# Minibinder variants against a DUF3313 domain-containing protein

The target is a DUF3313 domain-containing protein from Rhodobacterales.

Target sequence: MRLSDKGADKTTRRRKPLPIEQKTRLEMINTKYLAPFALAVTLVLGACTSSGQWQTSYNDVINPAVSKNWRVVKVDVRVPETLSVSEKNSYAPNADIVWREDMFGNRHDQVDAIITNAARRGAKTLRGKRKVKLLITMIRFHALSEKARALLSNSGVHDIAFTAQVVDAKTGKALSPVDTIRADLAAFTGVEADVAEKHGQTQKLRITNHVKNVIAGWLGHGKDVRGTFKRIGR

Starting binder: DRDDLGDRLFEALLREVRRFIEDNGFSEEEGDDIEAYLMFRLIRLIRDMDEDEILDLIENIEEFMEELLKEYFERVGR

Backbone model:
């Protein structure tokens, strides 16, 4: 008896395996290797190693005895066209630039304006005689989507990173190395964000003030306010 | 797509960690710190993941949460 001929259940055909011979990226692996993320356990091991990779060296603050002689006469911010932009409303859109607080528009220009304003303000306290330029190249400007702002609880972070260098304004001679600056800022979410905005503490204002203070501290003026995430326990 | 899968991973982890916090009777302050740390770590880790990696974590979400919890408790000295 049998009704069951069920060839329907057996269609396992040989199919071509995916050719994964892309070794081109693997060859430049001098270091960060591509330890394969084959399992969740492997990923966690990579996470432990990653914490060492994000260790910020706050030894890069410019010596105040040197920077006190500087006057920043120009800030030059570059937002590379190669930085990707996402307009998606997801928890963490996959892009270098996420900025949704301004009206829809050119996000590279909006980021340039924010960082230029912050850097000019951060550099203003240097009143020395040597005219210098502050050169900034953006790496990442990833603020919160509306979904993240609404649904993350105390875990939102504005992920902001750029390189910075001081050069002589007349000759272009480097007066500092090129440093990678991380200006991450804990973001308000939920009700806290609503209350903050009612009192004028927009994401733009908070980011601008934070980047200003990070740049001033890196230039050797005032406190270096860059920190790891000290929200554990908050 | 990749961002849709990312959102599924975020929601899966959020659900699991909130259940863990409730089941273990942490204070509101401690529970908030645990959740914030785990979500913050996922925000950083996901930058370098592709769709297959995200799917693998979704399918192994409890194990993933447990490893992040181990990282958290070591960091706070427990």
């Amino acid at each position: 008896m049998r009704l069951s001929d069920k060839g329907a259940d057996k269609t396992t055909r040989r199919r071509k395996p995916l050719p994964i011979e892309q070794k081109t990226r693997l060859e430049m692996i001098n270091t960060k290797y591509l330890a394969p993320f084959a399992l969740a356990v492997t990923l966690v091991l990579g996470a432990c190693t990653s914490s060492g990779q994000w260790q910020t060296s706050y030894n890069d603050v410019i010596n105040p005895a040197v920077s006190k002689n500087w006057r920043v006469v120009k800030v030059d911010v570059r937002v590379p066209e190669t930085l990707s932009v996402s307009e998606k409303n997801s928890y963490a859109p996959n892009a270098d630039i996420v900025w949704r607080e301004d009206m829809f528009g050119n996000r590279h220009d909006q980021v340039d304006a924010i960082i230029t304003n912050a850097a000019r303000r951060g550099a203003k306290t240097l009143r020395g005689k040597r005219k210098v330029k502050l050169l900034i190249t953006m790496i990442r400007f990833h603020a919160l989507s509306e979904k993240a702002r609404a649904l993350l609880s105390n875990s939102g972070v504005h992920d902001i990173a750029f390189t910075a260098q001081v050069v002589d304004a007349k000759t272009g001679k480097a007066l500092s190395p090129v440093d990678t600056i991380r200006a991450d800022l804990a973001a308000f979410t939920g009700v806290e964000a609503d209350v903050a905005e009612k009192h004028g503490q927009t994401q733009k204002l908070r980011i601008t003030n934070h980047v200003k203070n990070v740049i001033a501290g890196w230039l050797g003026h005032g406190k270096d306010v860059r920190g790891t995430f000290k929200r554990i326990g908050r | 797509d990749r961002d849709d899968l990312g959102d599924r991973l975020f929601e899966a982890l959020l659900r699991e960690v909130r259940r863990f916090i409730e089941d273990n009777g942490f204070s509101e302050e401690e529970g908030d710190d645990i959740e914030a740390y785990l979500m913050f770590r996922l925000i950083r880790l996901i930058r370098d993941m592709d769709e297959d990696e995200i799917l693998d974590l979704i399918e192994n979400i409890e194990e993933f949460m447990e490893e992040l919890l181990k990282e958290y408790f070591e960091r706070v000295g427990r």

Every structure here is a prediction and every binding outcome is inferred from those predictions, with nothing measured.

## Binder helices 3 and 2

The first variant is p.Glu53Lys, and it ranks level with the starting design. Binder position 53, in helix 3, makes no lasting contact with the target as either Glu or Lys, so the reversed charge probably has no partner to attract or repel. The starting design remains the baseline.

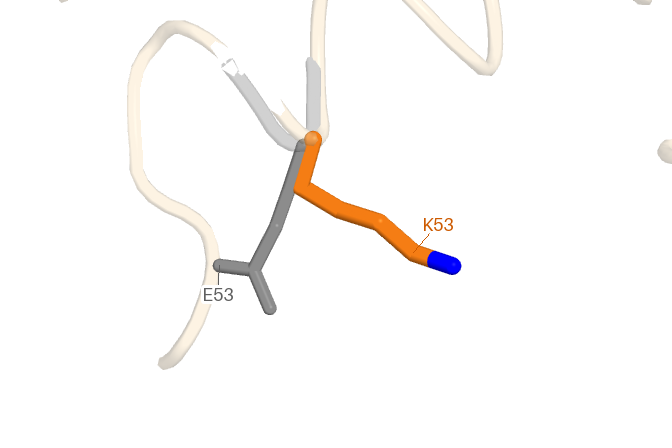
Binder p.Glu53Lys, with the old binder overlaid on the new pose, the old side chain gray and the new one orange; target residues, blue in the close-ups, are too distant to appear here. Dashes in these pictures mark polar contacts in a single prediction; the description keeps to bonds found in a majority of the models.

Next comes p.Asp32Lys/p.Met39Ile/p.Arg44Phe/p.Asp56Ala, which gives a predicted gain. The clearest change is at binder position 44 in helix 2. Arg44 forms salt bridges with target Asp159 and Asp184, but also sits near the like charge of target Arg182. Phe44 instead rests against target Trp54 and Val157, and nonpolar contact without that repulsion may be worth more than the salt bridges.

Elsewhere on the binder, position 39 still meets target Ser155, position 32 still only grazes target Asn154, and position 56 stays clear of the target. No mutation can take the credit alone, and all four enter the baseline.

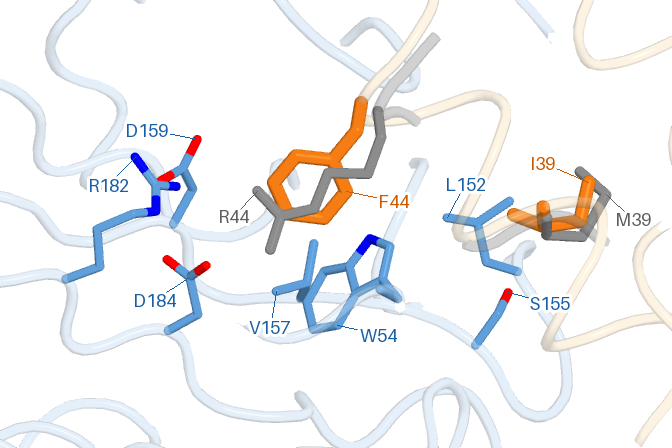
Binder p.Arg44Phe and p.Met39Ile among target Trp54, Leu152, Ser155, Val157, Asp159, Arg182 and Asp184.

With p.Glu35Asp, the modelled interaction gets stronger. Binder Glu35 in helix 2 only brushes target Ser153, whereas Asp35 hydrogen-bonds to both Ser153 and Asn154. The charge is the same, so length is the likely explanation: a side chain shorter by one methylene seems to put its carboxylate where this polar loop can use it. As the binder resettles, its Tyr37 comes against target Trp54 and its Asp33 against target Ile232. Asp35 is carried forward.

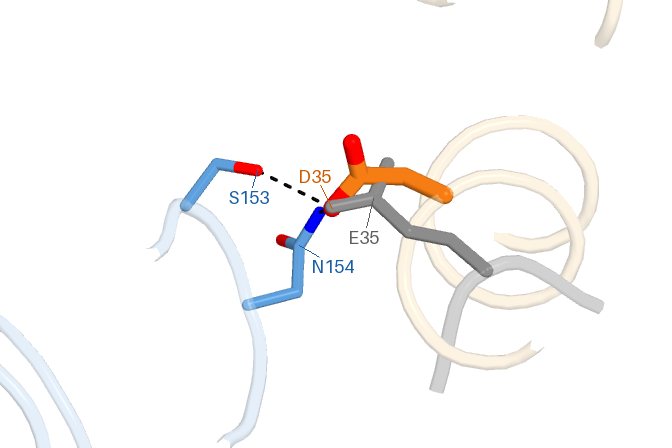
Binder p.Glu35Asp beside target Ser153 and Asn154.

## Helix 4 and the face toward target Val157 and Trp54

The variant p.Lys70Arg leaves the ranking essentially unchanged. Both residues are positive, and neither engages the target from this spot in helix 4. Binder Asp33 and Ala36 slip away from target Ile232 at no evident cost, which suggests that those contacts are dispensable. The baseline keeps Lys70.

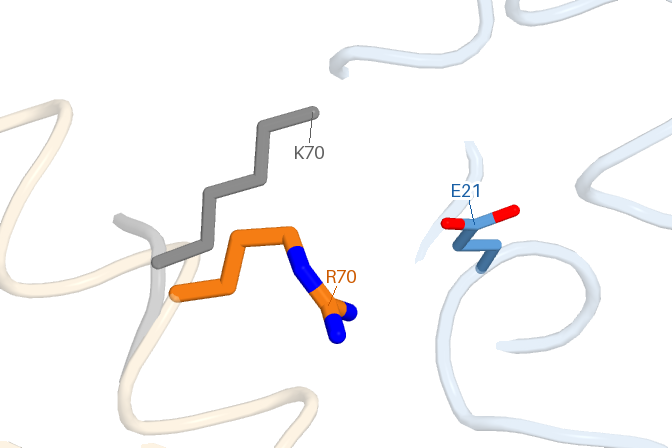
Binder p.Lys70Arg, with target Glu21 drawn.

For p.Asn24Asp/p.Phe40Leu/p.Ile43Glu/p.Glu63Leu, the result is a large predicted loss. Binder Ile43 lies against target Gly156 and Val157, while Glu43 makes only glancing contact there and with Leu152 and Ser155. A carboxylate is expensive to strip of water, and this largely nonpolar patch offers little in return. Binder Phe40 touches target Trp54, Val157 and Phe229; Leu40 keeps Val157 but trades both aromatic partners for Ser155 and Ile232.

Binder position 24 stays off the target, and Leu63 picks up target Phe37. The charge at 43 and the lost Trp54 contact are plausible causes, though neither is tested alone. The whole set is dropped.

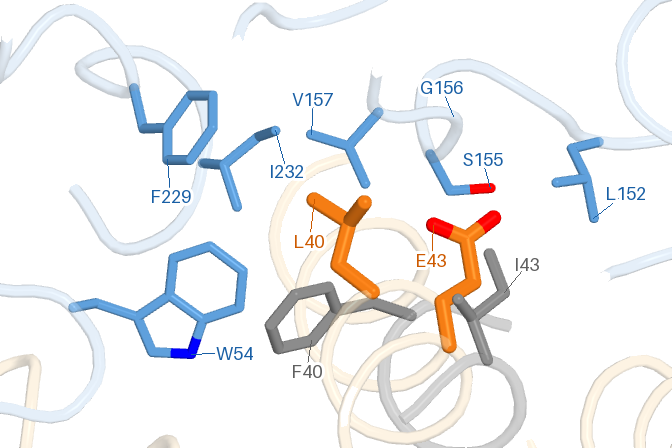
Binder p.Phe40Leu and p.Ile43Glu with target Trp54, Leu152, Ser155, Gly156, Val157, Phe229 and Ile232.

## Around target Tyr91 and Trp54

The single mutation p.Leu14Gln ranks about even with the baseline. In helix 1, binder Leu14 leans on target Tyr91. Gln14 turns to target Leu152 and hydrogen-bonds to Ser153, including its backbone. The new polar contacts may simply offset the lost nonpolar one, so extra hydrogen bonds need not mean a predicted gain. Leu14 stays.

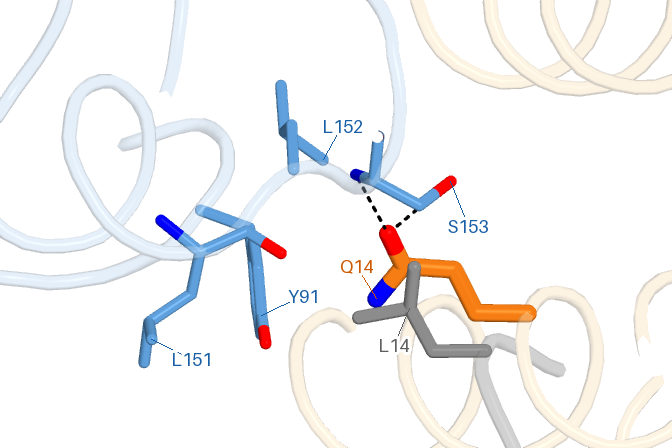
Binder p.Leu14Gln near target Tyr91, Leu151, Leu152 and Ser153.

With p.Tyr37Pro, the modelled interaction gets much weaker. Binder Tyr37 sets its ring against target Trp54, which Pro37 hardly reaches. Proline also lacks the backbone NH that a helix needs, so it may distort helix 2.

The effects extend to helix 1: binder Phe10 leaves target Ala92, Leu14 leaves target Tyr91, and Asp3 loses its hydrogen bond to the target Asn94 backbone. New contacts, including binder Lys32 with target Arg231, apparently do not compensate. The baseline retains Tyr37.

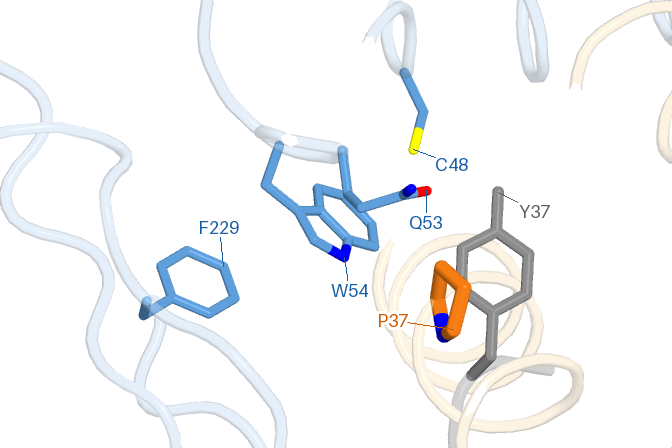
Binder p.Tyr37Pro with target Cys48, Gln53, Trp54 and Phe229.

The pair p.Asp7Glu/p.Lys32Phe ranks far lower than the baseline. Like Asp7, binder Glu7 sits against target Ser90 and Tyr91, hydrogen-bonds to the Tyr91 backbone and forms a salt bridge with Lys147. Binder Phe32 keeps the contact Lys32 has with target Asn154 and adds Arg234. The contacts with target Ile232 disappear, but that also happens harmlessly with p.Lys70Arg. The contacts therefore do not explain the predicted loss, and neither mutation is kept.

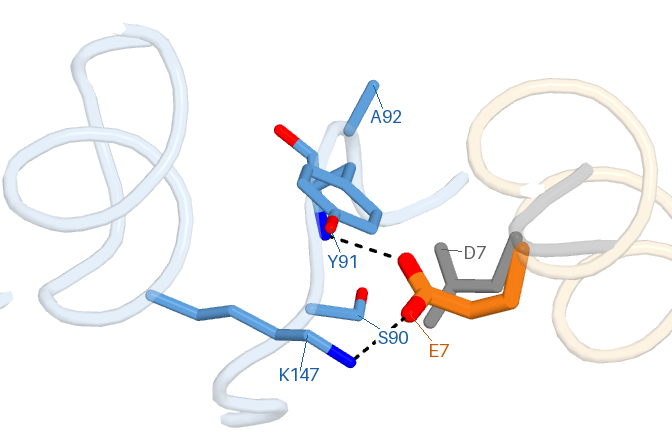
Binder p.Asp7Glu with target Ser90, Tyr91, Ala92 and Lys147, the old binder overlaid on the new pose.

## Binder positions 66, 56 and 20

There is no appreciable predicted change from p.Glu66Asp. This is the same shortening as at position 35, but here in helix 4 neither acid has a stable partner on the target. A salt bridge appears elsewhere, between binder Glu29 and target Arg231, without lifting the rank. The baseline is unchanged.

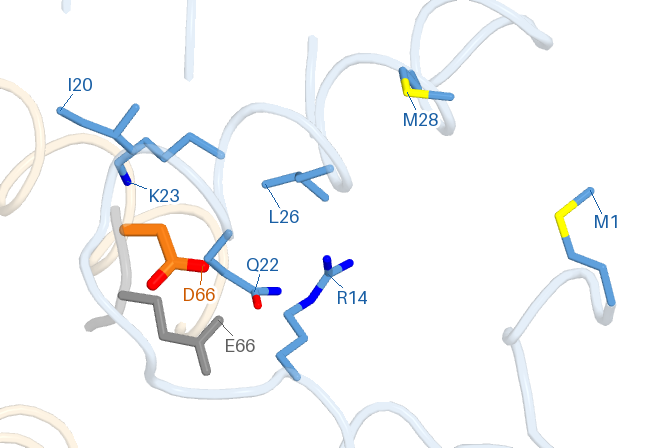
Binder p.Glu66Asp, with target Met1, Arg14, Ile20, Gln22, Lys23, Leu26 and Met28 drawn.

The variant p.Ala56Tyr holds roughly the same rank. Binder Ala56 in helix 3 has no consistent target contact, while the much larger Tyr reaches target Ile29. That residue lies outside the main site, and touching it seems to add little. Ala56 remains.

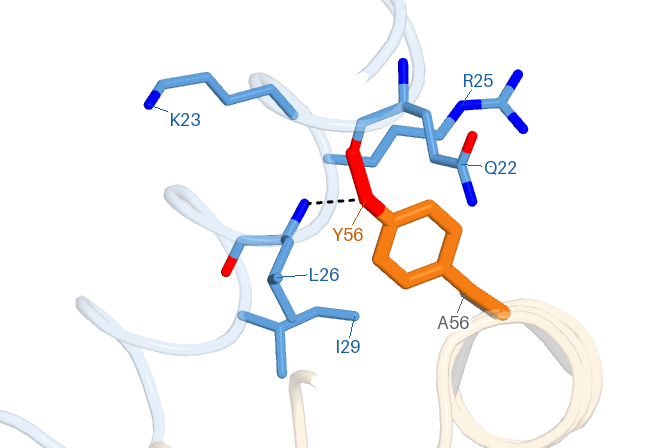
Binder p.Ala56Tyr with target Gln22, Lys23, Arg25, Leu26 and Ile29, the old binder overlaid on the new pose.

After p.Phe20Leu, the modelled interaction is about as strong as before. Neither side chain at this helix 1 position holds on to the target, and swapping one hydrophobic residue for another appears to be tolerated. The baseline keeps Phe20.

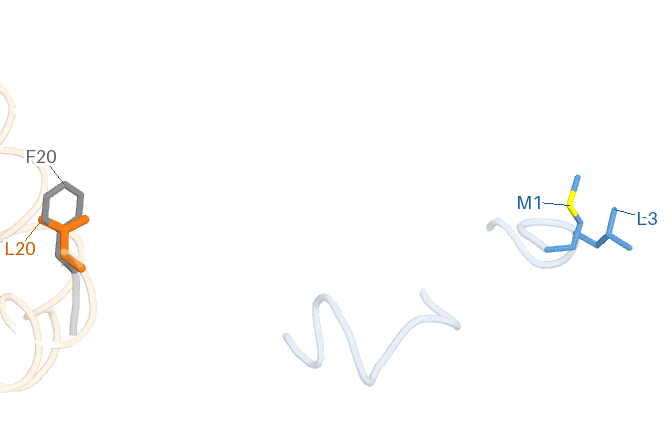
Binder p.Phe20Leu, with target Met1 and Leu3 drawn.

## The target loops at Lys88 and Ser153

Combining p.Asp3Gly/p.Tyr37Val produces a large predicted loss. Binder Asp3 lies against target Lys88 and hydrogen-bonds to the Asn94 backbone, and Gly3 does neither. Binder Val37 gives up the contact that Tyr37 makes with target Trp54, and binder Ile43 comes off target Val157 as well.

Gly and Val are also poorer helix formers than the residues they replace. The blame cannot be divided, although both replacements of Tyr37 fit the idea that its ring matters. Both mutations are discarded.

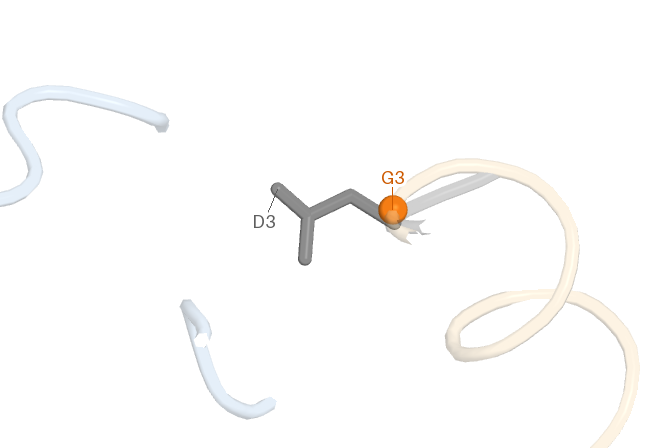
Binder p.Asp3Gly, with the old binder overlaid on the new pose and no target residue near enough to draw.

The variant p.Phe20Tyr/p.Asp35Glu ranks lower. Binder position 20 still makes no lasting contact. Returning binder position 35 to Glu removes the hydrogen bonds to target Ser153 and Asn154, leaving only a light touch on Ser153. This mirrors the predicted gain from p.Glu35Asp alone, so position 35 is the likelier cause. The baseline stays as it is.

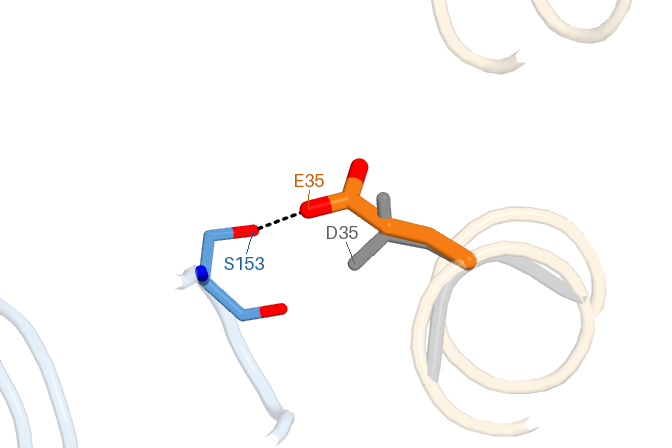
Binder p.Asp35Glu beside target Ser153, the old binder overlaid on the new pose.

## The target Leu152 patch and binder helices 3 and 4

With p.Phe40Ile/p.Ile43Phe, the design ranks higher. The mutations swap side chains one helical turn apart. Binder Ile40 loses target Phe229 but adds Gly156 and keeps Val157 and Trp54, the last of which Leu40 fails to hold. Binder Phe43 gives up target Gly156, keeps Val157 and extends to Ala92 and Leu152.

The ring seems better placed at 43, where it spans nonpolar residues from separate target segments. Binder Leu14 also gains target Leu152, while Asp35 loses its hydrogen bond to Ser153 but keeps the one to Asn154. The credit belongs to the pair, and both enter the baseline.

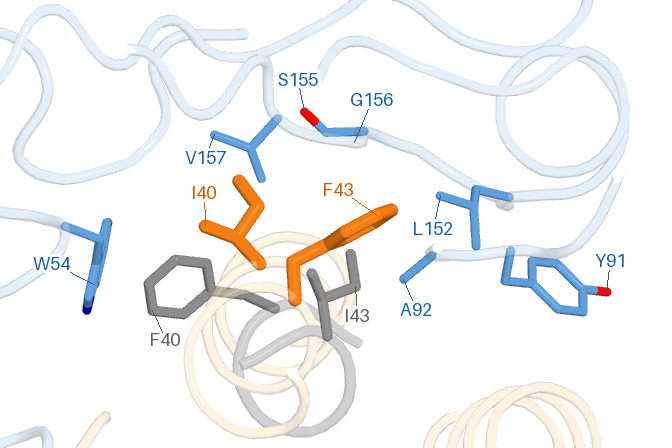
Binder p.Phe40Ile and p.Ile43Phe among target Trp54, Tyr91, Ala92, Leu152, Ser155, Gly156 and Val157.

The set p.Ala56Leu/p.Glu66Asp/p.Glu67Gln/p.Phe73Met brings neither a clear predicted gain nor a loss. Binder Ala56 just skims target Phe37, while Leu56 meets target Arg25, Leu26 and Ile29. Binder Glu67 rests on target Leu45, while Gln67 contacts target Leu34 and hydrogen-bonds to Asn30. Binder positions 66 and 73 stay unengaged. As with Tyr56, extra contact with the target's N-terminal region seems to count for little, and none of these mutations is adopted.

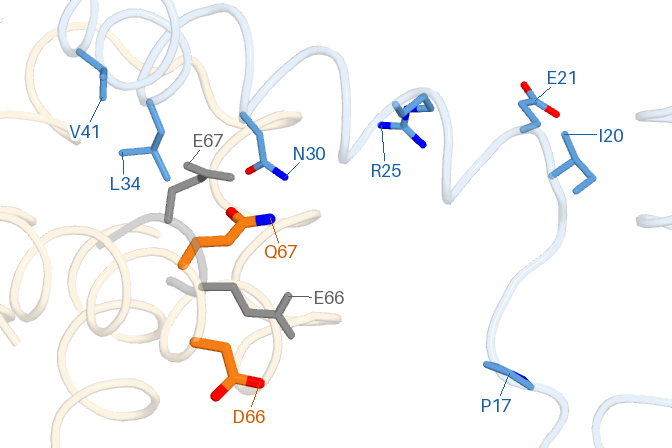
Binder p.Glu67Gln and p.Glu66Asp, with target Pro17, Ile20, Glu21, Arg25, Asn30, Leu34 and Val41 drawn.

## The resulting design and what the predictions favor

The best design overall is p.Asp32Lys/p.Glu35Asp/p.Met39Ile/p.Phe40Ile/p.Ile43Phe/p.Arg44Phe/p.Asp56Ala. It ranks far higher than the start, and its interface is predicted with confidence.

Final binder: DRDDLGDRLFEALLREVRRFIEDNGFSEEEGKDIDAYLIIRLFFLIRDMDEDEILALIENIEEFMEELLKEYFERVGR

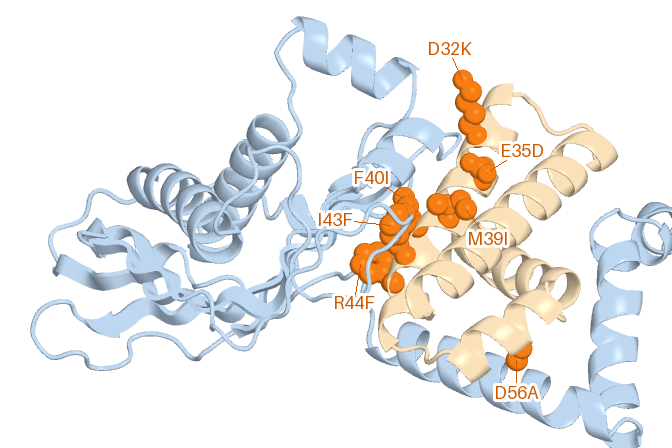
The whole final complex, with the target pale blue, the binder pale orange and side chains that differ from the start as orange spheres.

The predictions favor a nonpolar face on helix 2. Binder Tyr37, Ile40 and Phe44 meet target Trp54; Ile40, Phe43 and Phe44 cover target Val157; and Ile39 and Phe43 reach target Leu152. At the edges, they favor a short acid at binder position 35 for target Asn154. Binder Arg47 pairs with target Asp159 from the start, though it is never varied.

On helix 1, the best model keeps acids at binder positions 1, 3 and 7, facing target Lys88 and Lys147, with Phe10 and Leu14 against target Tyr91. Gln is tolerated at 14.

The predictions argue against Pro at binder position 37 and Glu at 35. Glu43, Leu40, Gly3, Val37, Glu7 and Phe32 are also suspect, although each appears only in combination. The mutations tried at binder positions 53, 56, 66 and 70 make little predicted difference on their own, so the models point to the side chains facing target Trp54, Val157 and the Leu152 to Asn154 loop as the place to work.